# Mutating a helical minibinder against an AGE family epimerase/isomerase

The binder covers a largely helical surface of an AGE family epimerase/isomerase from Halomonas titanicae, where aromatic and aliphatic side chains lie among histidines and charged residues. All structures and binding effects here are computed, and none is measured experimentally.

Target sequence: MNHGTKPHDTDQKPQRWLDSATHHFWLTREGLALFEFHRQARLDSGGFAPLDGDGRIPDDAVADTMLTARMAHSCALAALQGVPGAAALAEHAIRALEGKLHDEQHGGWFGADPATSDDRTKQCYIHHFVALGAATGTHADIPGAAALLEEAIEVIDTRFWSMDEQAFV

Starting binder, 83 residues: DELFEELIEAFDRGDPEELIKLLRKILRENPDEFLKILLKALKELARNINDPDDEPDRLVLLIIVFFAMMVYEEEFRGRRRRH

This is the structural model for those sequences.
Amino acid sequence: MNHGTKPHDTDQKPQRWLDSATHHFWLTREGLALFEFHRQARLDSGGFAPLDGDGRIPDDAVADTMLTARMAHSCALAALQGVPGAAALAEHAIRALEGKLHDEQHGGWFGADPATSDDRTKQCYIHHFVALGAATGTHADIPGAAALLEEAIEVIDTRFWSMDEQAFV
Amino acid sequence: DELFEELIEAFDRGDPEELIKLLRKILRENPDEFLKILLKALKELARNINDPDDEPDRLVLLIIVFFAMMVYEEEFRGRRRRH
Repeated sequence: MNHGTKPHDTDQKPQRWLDSATHHFWLTREGLALFEFHRQARLDSGGFAPLDGDGRIPDDAVADTMLTARMAHSCALAALQGVPGAAALAEHAIRALEGKLHDEQHGGWFGADPATSDDRTKQCYIHHFVALGAATGTHADIPGAAALLEEAIEVIDTRFWSMDEQAFV
Repeated sequence: DELFEELIEAFDRGDPEELIKLLRKILRENPDEFLKILLKALKELARNINDPDDEPDRLVLLIIVFFAMMVYEEEFRGRRRRH
């Protein structure tokens, strides 16, 4: 079966940002960030954790929701560019956001893995990162991303509609 | 919504410095409007999931949201460093 033309690859309307130096810079930079985090930030237990000054995951590392959401975005973007292994890393991030980083009881997302962190606060900016990662993941056809995006939008719409509403428990 | 249309137009001109400057201005002058713009863009992305003819518009929205989150994170970090 021959797939010579993709549905969105028409020449009817050039993608203006795809031709801009800034867009190419950001795509390249996000791809490089993927390689840097691929070997060093991934937790076998799920999600991603900040690296120490030597580029290693500390023994007591806790999955971080903002970093995990950003990795979902960066890895999904790299997957769209055909980077090997990027889709699997994006899925790894999305699964953690669906699972252990999600507050199934009160909605929304913890700032870090609740099994190893006492902080139950759901912060506005973190939820926007979850929505960003889910949106890019949806575009890249990462399993679970579309449902995650719908939930993130619902939480943002109901809990974080103004700068006066920045956190809940 | 006039600010959302301005963001699209700044993207269409292909000048990312203009887009970033506009996003910074909105965040500093009216942070509630900034959040409304982000939510509107996210809702458009979610609505367009099932419409393959809108793939270029979805990429535009992803890029705008990405720059908005970078600007938001920059301001968040700036506030913490002022202590």

Each design mutates the running best, initially this starting binder, and is compared with it.

## The middle of binder helix 3

Design 1, Leu19Tyr/Ala46Glu, comes out behind in the prediction. Tyr19, in helix 2, gains a contact with target Trp17, while position 46 trades target Leu149 for Ile153. The binder shifts and loses loop contacts with target Ser162 and Met163. A carboxylate may suit these aliphatic neighbours poorly, but neither mutation is isolated.

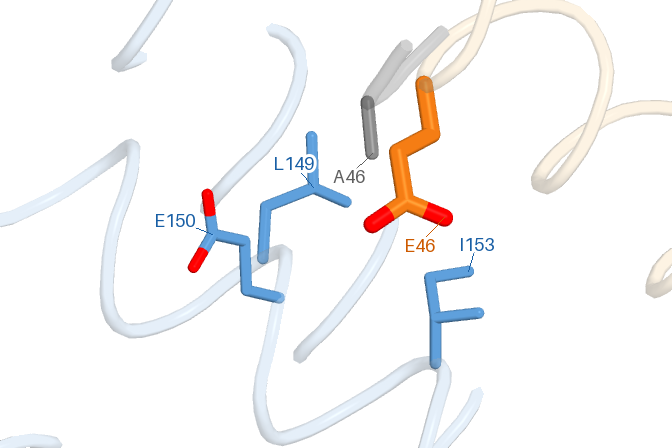
Ala46Glu near target Leu149, Glu150 and Ile153, with the old side chain gray, the new one orange and target residues blue. The close-ups each come from a single predicted structure, whose polar contacts are dashed; a bond that most other predictions lack is treated as absent in the text.

Design 2, Leu42Ile/Arg79Tyr, underperforms in silico. Ile42 keeps target Ala131 but exchanges Ile153 for Leu132 as the binder moves. Position 79, in helix 4, makes no lasting contact with either side chain. The altered branching at 42 is a plausible but unproven cause.

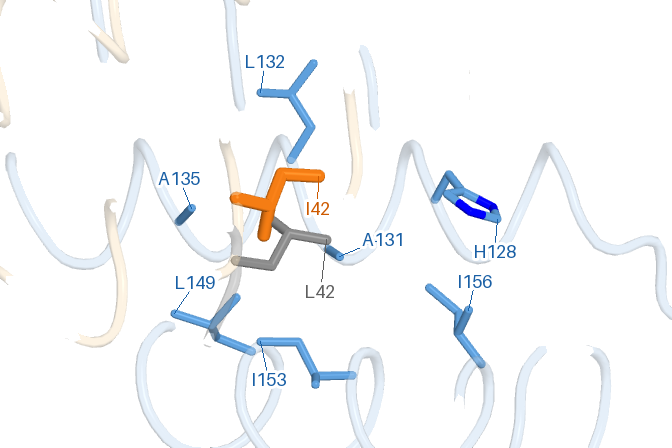
Leu42Ile among target Ala131, Leu132 and Ile153.

## Helix 4 and the neighbouring face of helix 3

Design 3, Tyr72Gln, is predicted to impair binding severely. The tyrosine lies against target Tyr125 and hydrogen-bonds to Gln166, whereas the glutamine variant cannot be placed reliably. Glutamine can still form hydrogen bonds, so the missing ring is probably the greater loss.

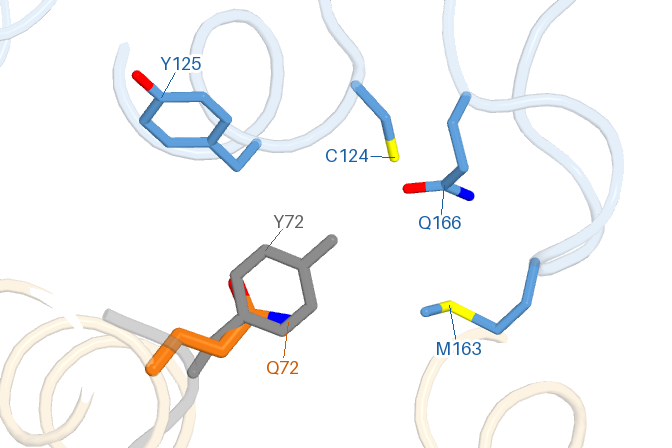
Tyr72Gln, overlaid on the earlier pose, near target Tyr125 and Gln166.

Leu62Met, design 4, falls behind in the prediction. Methionine retains target Thr136 and His139 but lets go of Ala135, suggesting that compact, branched leucine fits this spot better than a flexible chain.

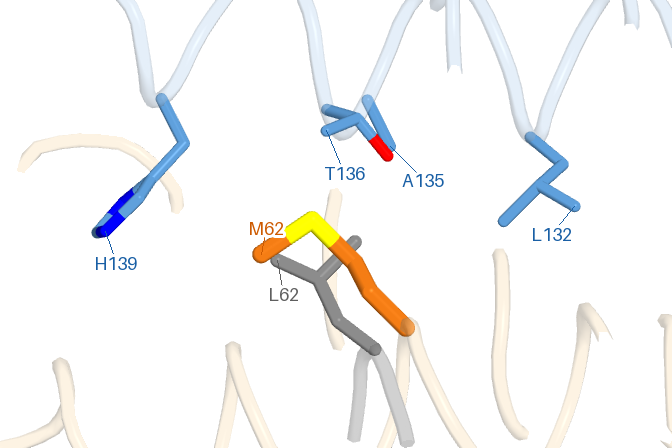
Leu62Met beside target Ala135, Thr136 and His139.

Design 5, Val65Ile, outperforms in silico and becomes the running best. Both side chains meet target Leu132, and the extra carbon may fill this hydrophobic contact more completely. The binder also resettles: its Phe11 forms a backbone hydrogen bond with target Trp26, its Pro16 reaches Arg29 and its Leu35 reaches Tyr125, while loop contacts with target Ser162 and Met163 disappear.

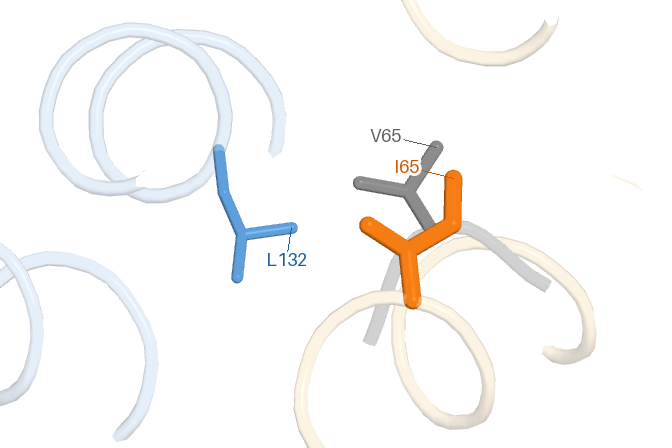
Val65Ile beside target Leu132.

Leu45Val, design 6, is predicted to improve binding and is carried forward. Leu45, in helix 3, has no persistent target contact, and valine only grazes target Ala135. Elsewhere, binder Arg58 gains a hydrogen bond to target His139 and binder Leu62 reaches Leu132. The benefit may be indirect, with the smaller residue letting the helices settle differently.

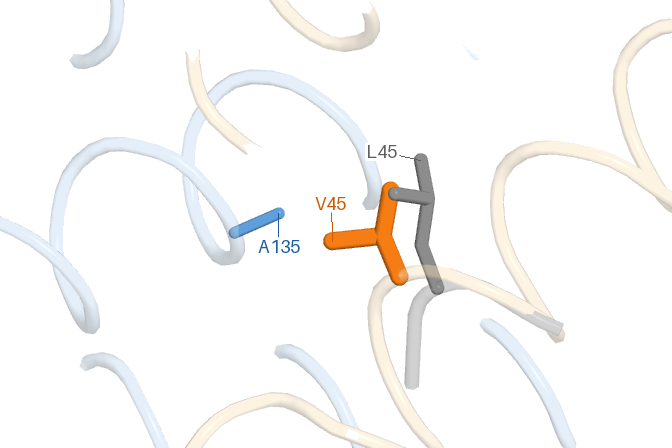
Leu45Val near target Ala135.

## The tryptophan and phenylalanine patches

Design 7, Pro16Leu/Met70Glu, comes out ahead in the prediction, and both mutations join the running best. Leu16, in helix 2, keeps the proline's contacts with target Trp26 and Arg29. In helix 4, methionine's contacts with target Arg70 and Phe129 give way to a salt bridge from Glu70 to that arginine. Charge pairing and a more adaptable hydrophobic side chain could each contribute, and their shares are unknown.

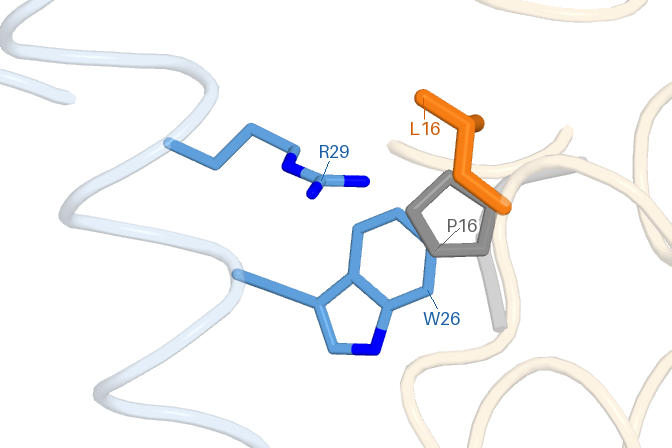
Pro16Leu beside target Trp26 and Arg29.

Design 8, Met69Ala, underperforms by a wide margin in silico. Methionine extends from helix 4 across target Tyr125, His128 and Phe129, but alanine reaches only Phe129. Truncation probably leaves this aromatic patch underfilled, and distant backbone hydrogen bonds to target Thr22 and Trp26 also disappear.

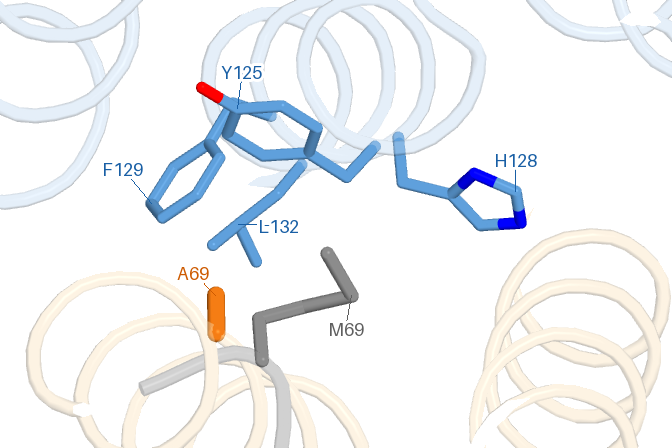
Met69Ala facing target Tyr125, His128 and Phe129.

## Outer positions of helix 3

Ala46Leu, design 9, is predicted to impair binding. Leucine keeps target Leu149 and adds Glu150 and Ile153, yet binder Pro56 and Arg58 lose their hydrogen bonds to target Trp17 and His139, respectively. Added bulk may push the binder out of its preferred fit, which would also be consistent with the Glu46 design.

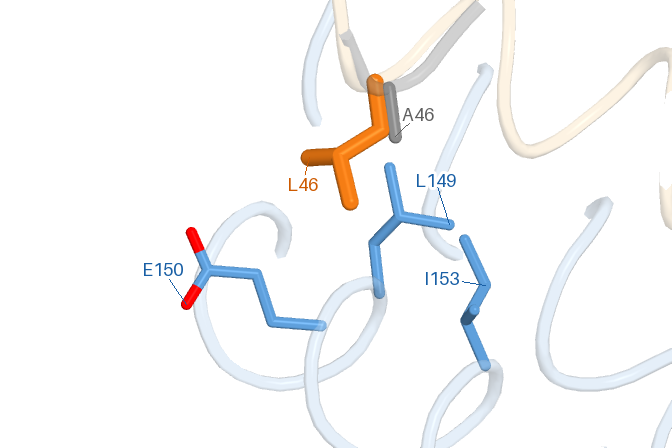
Ala46Leu near target Leu149, Glu150 and Ile153.

Design 10, Phe34Tyr, comes out level in the prediction and is not kept. Neither ring contacts the target consistently, so the added hydroxyl apparently has nothing to engage there.

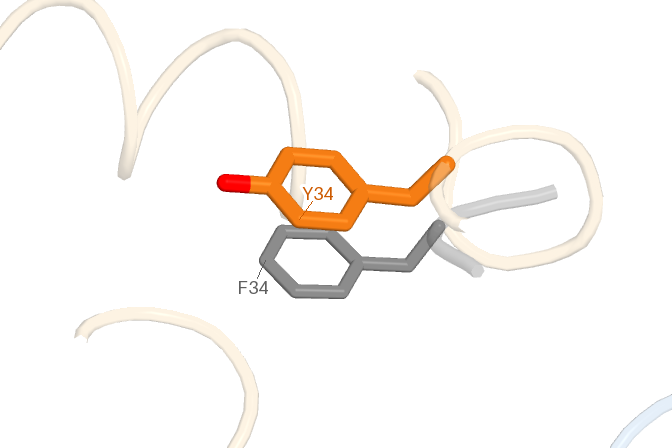
Phe34Tyr, with no target residue near enough to draw.

## The tryptophan and histidine contacts

Design 11, Phe11Ala/Glu70Met, comes out far behind in the prediction. Phe11, in helix 1, contacts target Trp17, His23 and Trp26, and the alanine variant retains none of these. Restoring methionine also removes the salt bridge to target Arg70. The binder shifts, and its Leu16 leaves target Trp26 and Arg29. Either mutation, or both, could be responsible.

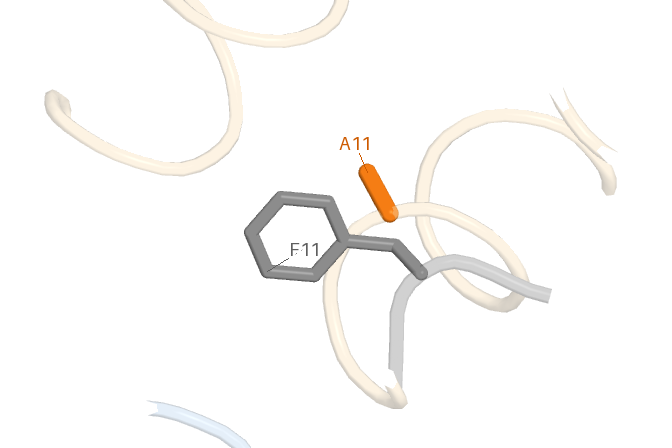
Phe11Ala, with the old binder overlaid on the new pose and no target residue near enough to draw.

Leu39Met, design 12, underperforms in silico. This helix 3 position keeps target Ile156 but swaps Trp161 for Ile153. Leucine's branched tip may be better shaped to bridge the isoleucine and the indole ring.

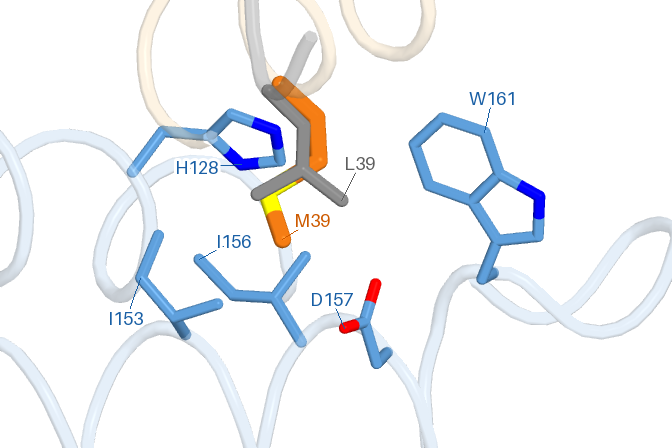
Leu39Met among target Ile153, Ile156 and Trp161.

For design 13, Met69Tyr, the prediction is strongly impaired binding. Tyrosine hydrogen-bonds to target His128, keeps Phe129 and reaches Leu132, but loses Tyr125. Binder Leu35 also loses its backbone hydrogen bond to target His128. Since alanine loses Tyr125 too, the site appears to need both methionine's length and its flexibility.

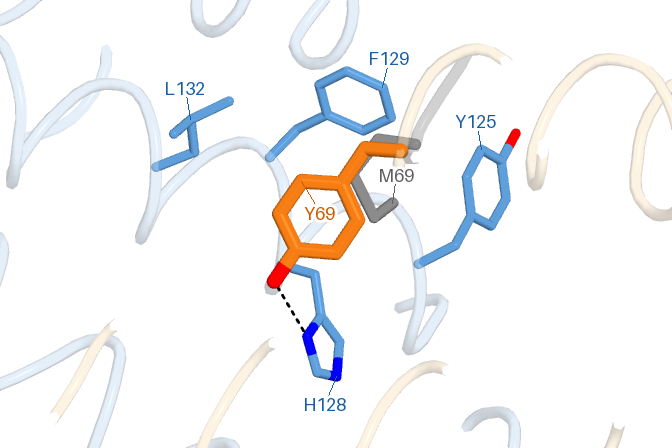
Met69Tyr among target Tyr125, His128, Phe129 and Leu132.

## The start of helix 4

Design 14, Pro56Arg, performs about equally in silico and is not retained. Proline contacts target Arg16 and Trp17, with a backbone hydrogen bond to the latter, whereas arginine meets His23 instead. New contacts from binder Ile49 to target His139 and from binder Leu62 to Leu132 may offset the loss.

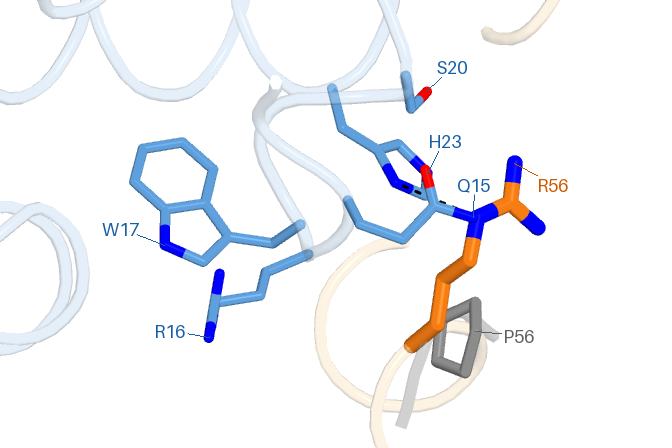
Pro56Arg near target Arg16, Trp17 and His23.

Glu55Asp, design 15, is predicted to impair binding. Both acids touch target His139, although binder Phe67 loses its contact with target Glu30. The contacts offer no clear explanation for the cost of the shorter side chain.

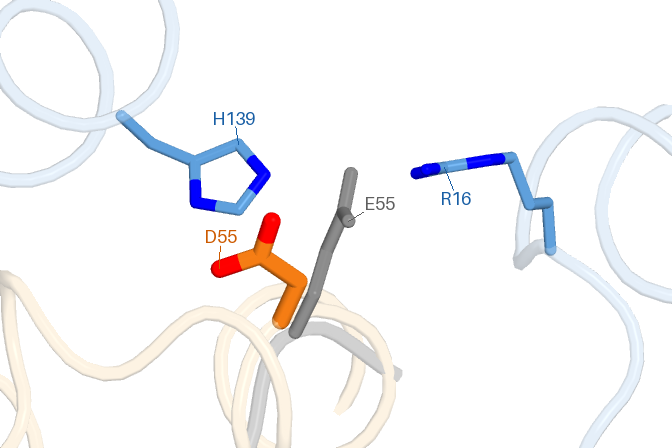
Glu55Asp near target Arg16 and His139.

## The target surface around Asp157 and His139

Design 16, Arg13Lys/Leu39Lys, lands far behind in the prediction. Position 13, in helix 1, loses a faint contact with target Thr22. Lys39 keeps target Ile156 and forms a salt bridge with Asp157 but, like Met39, loses Trp161. Binder Leu35 also separates from target Tyr125 and His128. The charge pair may be poor compensation for hydrophobic contact, although the mutation at 13 could contribute.

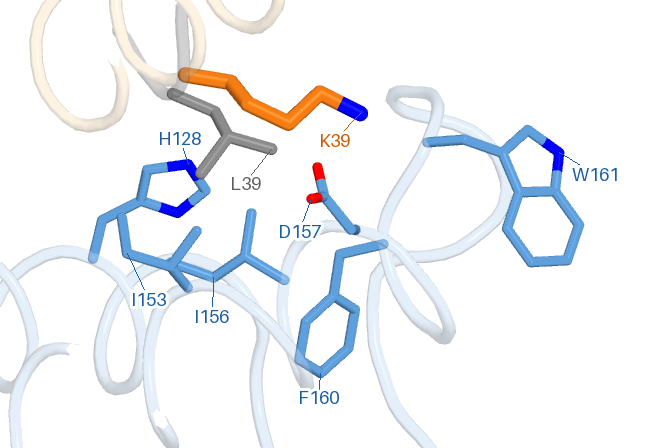
Leu39Lys near target Ile156, Asp157 and Trp161.

Design 17, Leu62Tyr, underperforms markedly in silico. Tyrosine contacts and hydrogen-bonds to target His139 but gives up Ala135 and Thr136. The binder moves, losing backbone hydrogen bonds to target Thr22 and Trp26. The ring is probably too large for this spot, and, as with methionine, the poorer result accompanies loss of Ala135.

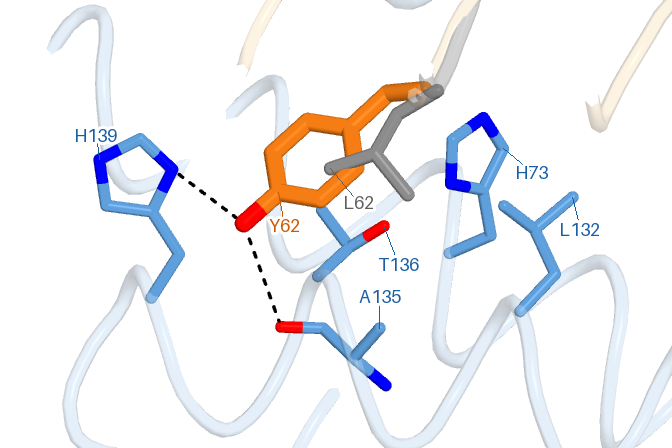
Leu62Tyr near target Ala135, Thr136 and His139.

## What the target wants from a binder

The overall best is design 7, which carries Pro16Leu/Leu45Val/Val65Ile/Met70Glu. It has a confidently modelled interface and comes out far ahead of the starting binder in the prediction.

Final binder: DELFEELIEAFDRGDLEELIKLLRKILRENPDEFLKILLKALKEVARNINDPDDEPDRLVLLIIIFFAMEVYEEEFRGRRRRH

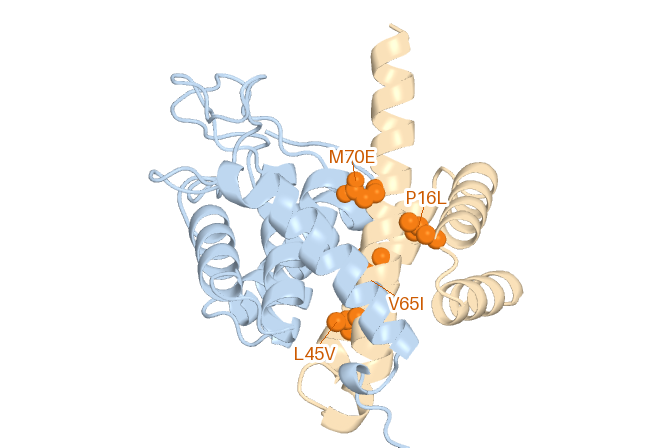
The final complex, with the target pale blue, the binder pale orange and side chains that differ from the start as orange spheres.

The predictions favor closely fitted hydrophobic side chains along binder helices 3 and 4. These are isoleucine at 65 against target Leu132, leucine at 62 against Ala135 and Thr136, leucine at 39 against Ile156 and Trp161, and flexible methionine at 69 across Tyr125, His128 and Phe129. They also favor an aromatic ring at binder position 72 beside target Tyr125, glutamate over aspartate at 55, and small residues at 45 and 46.

Evidence from paired mutations is less certain, but supports binder Phe11 and Leu16 at target Trp26, binder Leu42 near target Ala131, and binder Glu70 opposite target Arg70. Binder positions 34 and 56 tolerate the replacements tried.

The predictions argue against truncating Met69, removing the ring at 72, or adding bulk at 46, 62 or 69. They also disfavor new hydrogen bonds or salt bridges that displace a well-fitted hydrophobic contact at 39, 62 or 69.